The target is a bacterial GIY-YIG domain-containing protein, or possibly one domain of it, and the binder is a nanobody.

Target sequence: MSESRGCWYIYLIRCGDGSLYTGITTDVSRRLAEHRDTDGKGKGAKSLRGKQPLTIAFSTTVGSRSAALKIEYAIKQLGKADKEALLSQQLDLDTLKSLSQSDE

Starting nanobody, numbered sequentially rather than by an antibody scheme: QVQLVESGGGLVQAGGSLRLSCAASGSSISGYILGWYRQAPGKQRELVATILVSGTAFYADSVKGRFTISRDNAKNTVYLQMNSLKPEDTAVYYCRHNRGRGPNAPAYWGQGTQVTVSS

The site lies mainly near the target's C-terminus, where a helix bearing D82, A85, L86 and S88 leads through a loop containing Q89, Q90 and D92 into a helix bearing D94, T95, S98, L99 and Q101. The target's L78 lies in a loop alongside. All structures and effects on binding described here, however plausible, are computed rather than measured.

The starting nanobody is the initial running best, and each mutant is built on the running best and compared with it.

The first mutant combines Y32F and I33P in CDR1, and predicted affinity falls steeply. In the starting design, Y32 rests against target Q89, while I33 packs on target A85 and L86 and makes a backbone hydrogen bond to Q89. The mutant has no reliable binding pose. Proline lacks an amide hydrogen and restricts the backbone, so it may disrupt that bond, but the loss of the tyrosine hydroxyl is not tested separately.

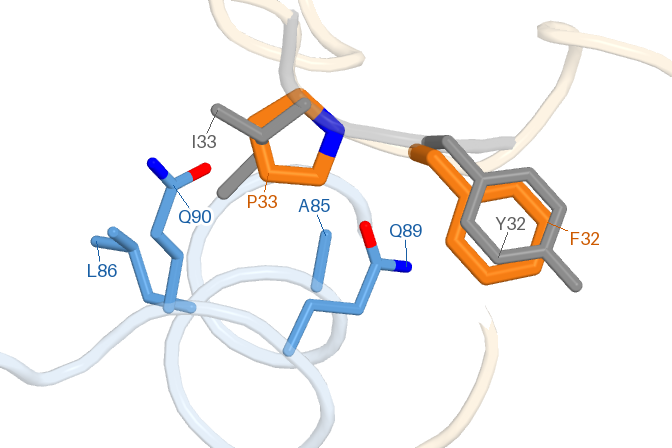
Y32F and I33P, laid onto the earlier design's pose near target A85, L86, Q89 and Q90, with old side chains gray, new ones orange and target residues blue. Throughout, dashed lines are the polar contacts of just the one model drawn; the text goes by what most predictions agree on, which may be fewer bonds.

With R101L and G102N in CDR3, computed binding goes down. R101 originally grazes target S88 and Q89, and G102 grazes S88. The new leucine packs on S88, while the asparagine finds no lasting partner. Added packing is evidently not enough, perhaps because this polar patch suits arginine better, or because the loop needs the flexibility of glycine.

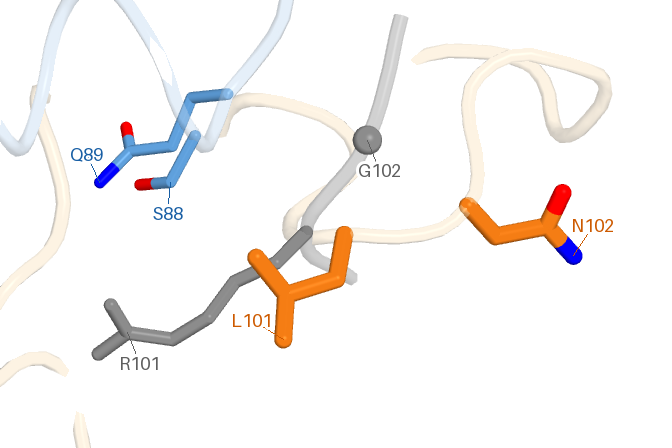
R101L and G102N beside target S88 and Q89.

The substitution V53K in CDR2 is predicted to be strongly deleterious. V53 hydrogen-bonds to target D82 through its backbone, and with lysine the complex cannot be modelled with confidence. A positive charge near an aspartate might seem attractive, but the existing bond depends on where the main chain lies. The branched valine may help hold it there in a way that flexible lysine cannot.

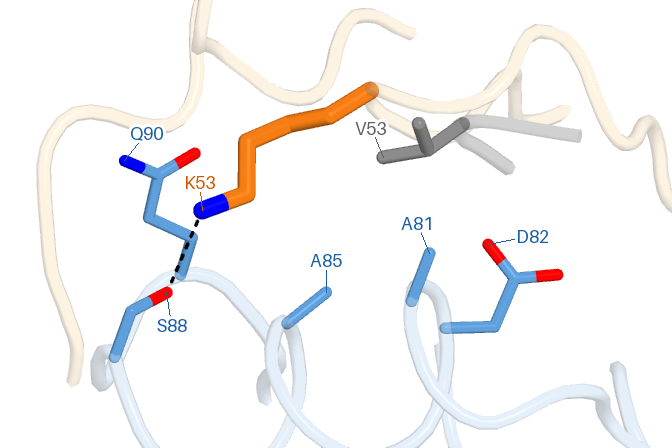
V53K with target A81, D82, A85, S88 and Q90.

Pairing V53S in CDR2 with G102R in CDR3 puts the mutant far behind in the prediction. No dependable pose remains to preserve the bond from V53 to target D82 or the light touch of G102 on target S88. Either substitution could be responsible, although the result fits the idea that valine shapes CDR2 better than a polar residue, long or short.

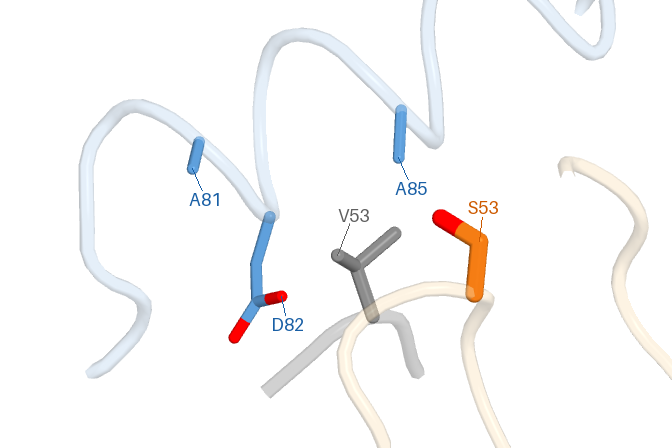
V53S near target A81, D82 and A85.

When I33V in CDR1 is combined with L52N in CDR2, predicted affinity drops sharply. I33 covers target A85 and L86, and L52 packs against target L78 and D82; the mutant's placement is uncertain. Valine shortens one hydrophobic side chain and asparagine makes the other polar, so both may weaken the nonpolar packing in this region.

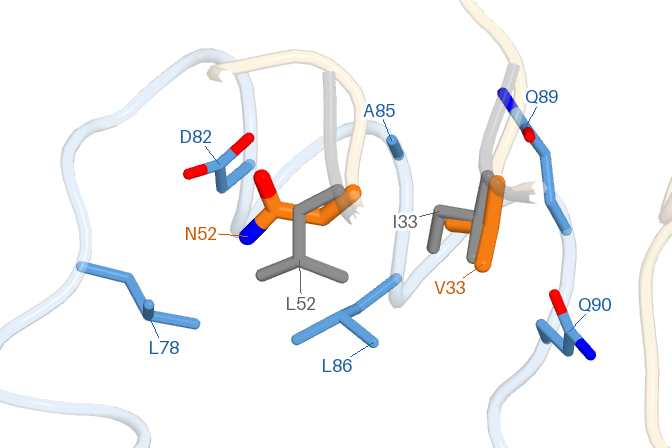
I33V and L52N, laid onto the earlier design's pose among target L78, D82, A85, L86, Q89 and Q90.

The CDR2 substitution S54R is predicted to be deleterious. Serine hydrogen-bonds to target D82 through both its backbone and its hydroxyl. Arginine keeps the backbone bond and lies against target A81 and D82, but forms no salt bridge. In this background, the new packing apparently does not repay the loss of a short, well-placed hydrogen bond.

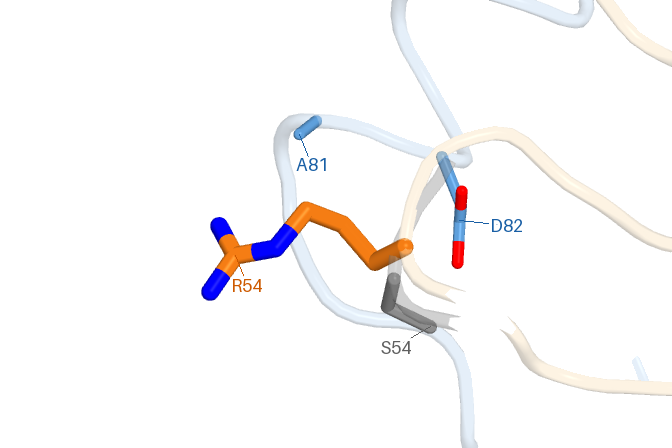
S54R beside target A81 and D82.

For S54A in CDR2 together with N98D in CDR3, computed binding goes down a long way. Alanine removes the hydroxyl that binds target D82. The binder's N98 packs on target Q89 and hydrogen-bonds to its backbone, whereas aspartate has no side-chain donor and brings a negative charge toward target D92. Either change could explain why no convincing pose emerges.

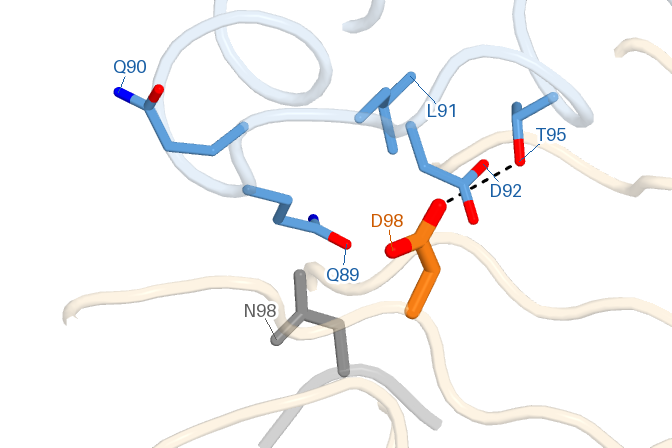
N98D with target Q89, Q90, L91, D92 and T95.

Y59F, in CDR2, is predicted to be neutral. Tyrosine only brushes target Q101, and phenylalanine likewise brushes target S98 and Q101. The hydroxyl seems to contribute little at this edge of the site. With nothing gained, the starting design remains the running best.

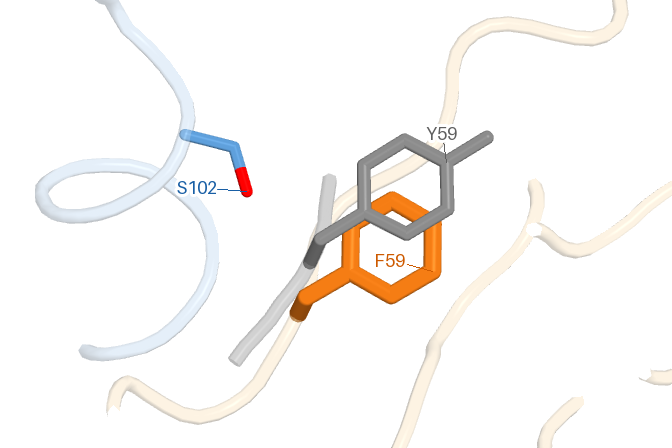
Y59F near target S102.

A mutant carrying T50L and L52N, both in CDR2, comes out far behind in the prediction. T50 makes only slight contact with target S98, while L52 packs on target L78 and D82, and the mutant has no trustworthy pose. Leucine might crowd position 50, but L52N has now appeared in two heavy losses with different partners, which casts suspicion on it.

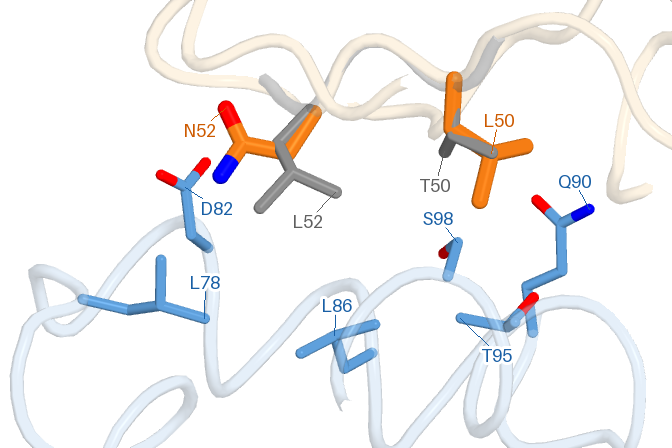
T50L and L52N, laid onto the earlier design's pose among target L78, D82, L86, Q90, T95 and S98.

With T50S in CDR2 and G102Y in CDR3, predicted affinity falls. Serine trades the threonine's faint contact with target S98 for a hydrogen bond to target T95. Tyrosine skims target Q90, where glycine had skimmed S88, and the binder's F58 stops packing on target S98. A new hydrogen bond need not be a net gain when neighboring contacts shift, though the cost cannot be assigned to either substitution.

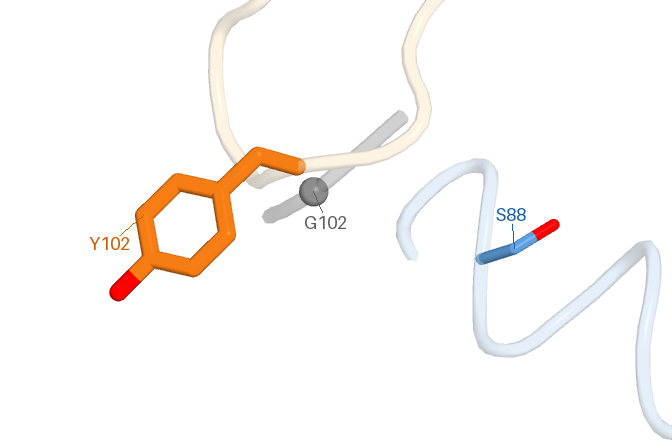
G102Y near target S88.

The combination of L34M in CDR1 and G100P in CDR3 is predicted to be beneficial. Neither leucine nor methionine at 34 has a steady contact with the target. G100 lightly touches target S88 and Q89, and proline extends that touch to Q90, too little to explain the gain. Proline may stiffen CDR3 in a useful shape, or methionine may improve the nanobody's internal packing. Both substitutions are carried forward in the new running best.

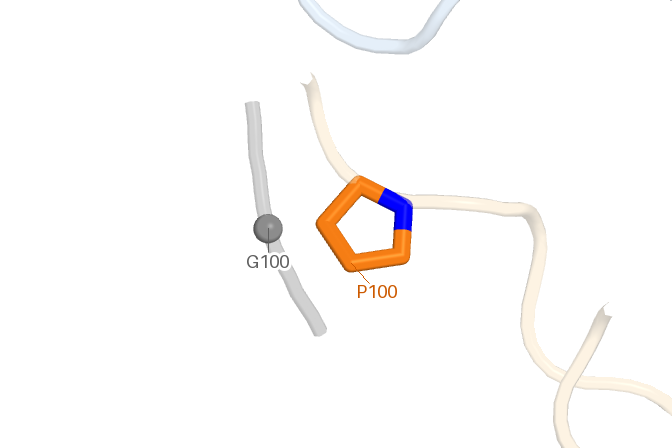
G100P, with no target residue close enough to be drawn.

Introducing R99L and G102T into CDR3 makes computed binding go down. In the running best, R99 lies lightly against target Q89 and Q90, and G102 against Q90. Neither replacement keeps a steady contact. The lost interactions are small, so the cause may instead be a change in loop shape, or the poor match of leucine to polar surroundings.

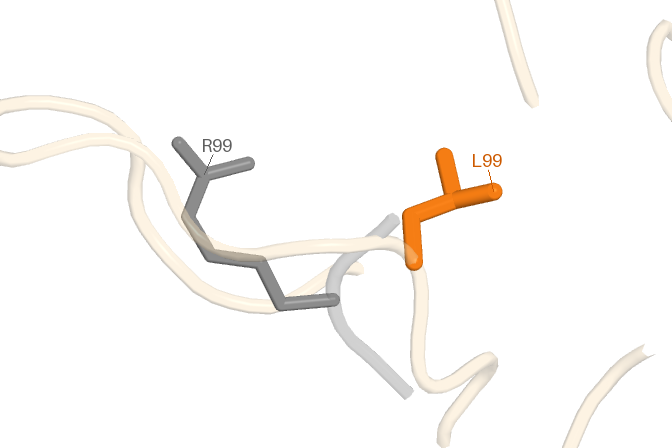
R99L, with the old binder laid onto the new pose and no target residue near enough to show.

The CDR3 pair R101H and G102L comes out behind in the prediction. In the running best, R101 makes a main-chain hydrogen bond with the backbone of target S88. Histidine loses it, and leucine loses the glycine's slight contact with target Q90. New packing of the binder's F58 on target L78, and of P100 on target Q89, does not appear to compensate. Every mutant that replaces G102 has lost ground in the prediction, but each also carries another substitution, so a need for glycine is only an inference.

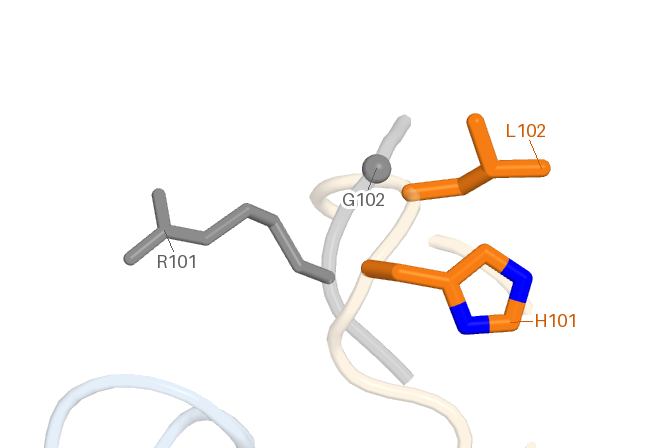
R101H and G102L, with the old binder laid onto the new pose and no target residue within drawing range.

R96L, at the base of CDR3, is predicted to be deleterious. Arginine forms a salt bridge with target D92, which leucine cannot replace. Although I33 gains packing on target L91, the backbone bond from G31 to target Q89 disappears, as does the contact of L52 with target L78. This charge pair probably helps to seat the whole nanobody as well as supplying local attraction.

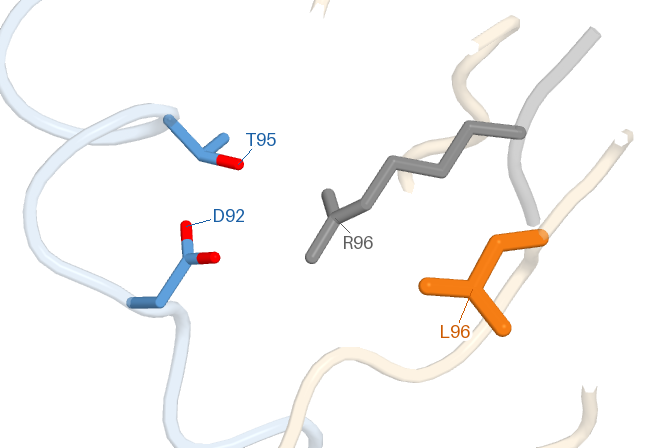
R96L with target D92 and T95.

On making F58G in the binder's CDR2, predicted affinity rises. The phenylalanine packs on target S98, L99 and S102, whereas glycine scarcely reaches S98 and L99. In exchange, L52 gains packing on target L99, and Y59 forms a backbone-to-backbone hydrogen bond with target S98. The ring seems to have held CDR2 away from this helix, so that a residue with many contacts can still stand in the way of a better fit. F58G joins L34M and G100P in the running best.

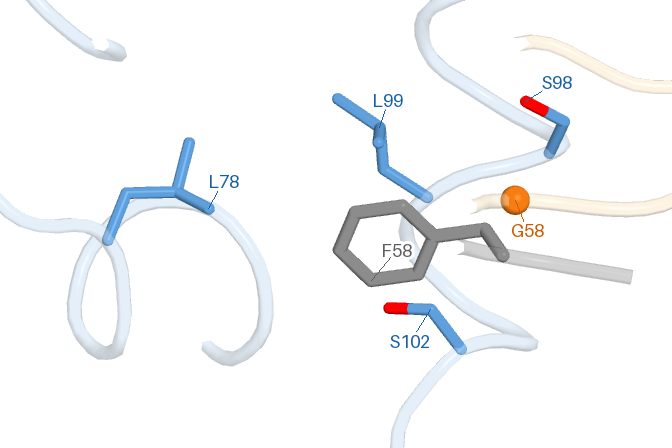
The binder's F58G with target L78, S98, L99 and S102.

L52N, alone in CDR2, sends computed binding far down. Leucine now packs against target L78, D82 and L99, and with asparagine no credible pose is found. The two residues are similar in size, which suggests that the cost comes from placing a polar amide between the target's leucines. This substitution could also account for much of the loss in both earlier mutants that contain it.

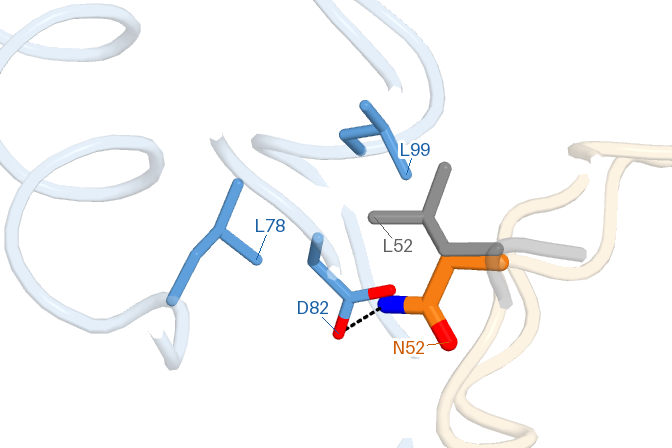
L52N among target L78, D82 and L99.

Together, I33M in CDR1 and G58V in CDR2 are predicted to be strongly deleterious. Methionine keeps the isoleucine's contacts with target A85, L86 and Q89 and adds packing on Q89 and L91. Valine packs on target S98 and L99, which glycine hardly touches. However, L52 and T56 both lose target L78, and Y59 loses its backbone bond to S98. Restoring a side chain at 58 may push CDR2 away again, although methionine could also shift the pose.

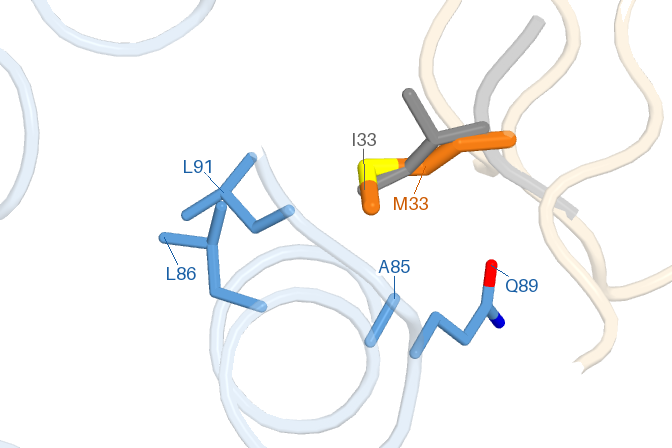
I33M with target A85, L86, Q89 and L91.

Combining S54R in CDR2 with R99H in CDR3 leaves predicted affinity about unchanged. R54 again gives up the hydroxyl bond to target D82, keeps the backbone bond and packs on target A81 and D82. Histidine loses the main-chain bond that R99 makes with target Q90. Elsewhere, I33 gains packing on target Q89 and Q90, and framework Y37 switches its hydrogen bond from target D92 to Q90. T50 leaves target T95, and the salt bridge from R96 to D92 is lost. These changes may offset one another, so the earlier penalties for losing the S54 hydroxyl or the salt bridge seem to depend on context. The running best stays as it is.

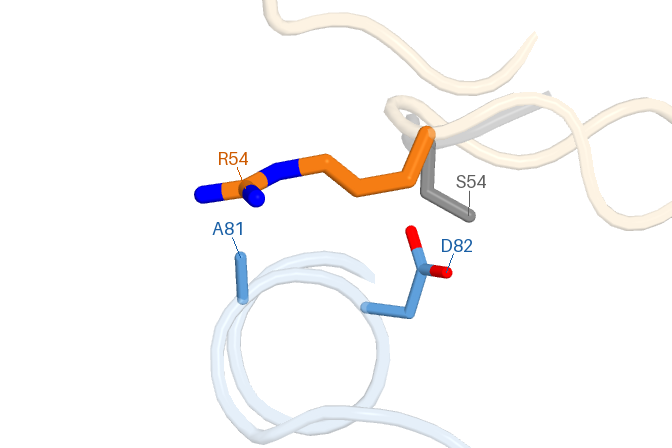
S54R next to target A81 and D82.

The best design overall carries L34M, F58G and G100P. It comes out far ahead of the starting nanobody in the prediction, and its interface is modelled with confidence.

Final sequence: QVQLVESGGGLVQAGGSLRLSCAASGSSISGYIMGWYRQAPGKQRELVATILVSGTAGYADSVKGRFTISRDNAKNTVYLQMNSLKPEDTAVYYCRHNRPRGPNAPAYWGQGTQVTVSS

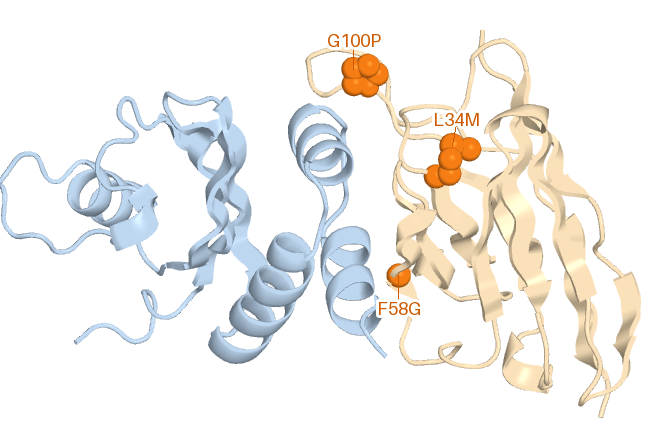
The whole final complex, with the target pale blue, the binder pale orange and side chains that differ from the start as orange spheres.

For this target, the predictions favor a hydrophobic center bordered by closely fitted polar contacts. Leucine at binder position 52 covers target L78 and L99, and isoleucine at 33 covers target A85 and L86, though the latter is never changed alone. Target D82 is held by the backbone of V53 and by the small hydroxyl residues S54 and T56, while target D92 pairs with R96 and Y37. The backbone around target S88 to Q90 takes hydrogen bonds from N98, R99 and R101, and the main chain at G31 and I33 binds Q89. Glycine at 58 appears to let CDR2 settle against target S98 and L99, and M34 and P100 are favored as a pair.

The predictions argue against asparagine at binder position 52, lysine at 53, leucine at 96 and bulk at 58, and less certainly against replacing I33 or G102. They give little reason to add a positive charge merely because D82 is close, or to enlarge a side chain when its extra packing displaces the contacts around it.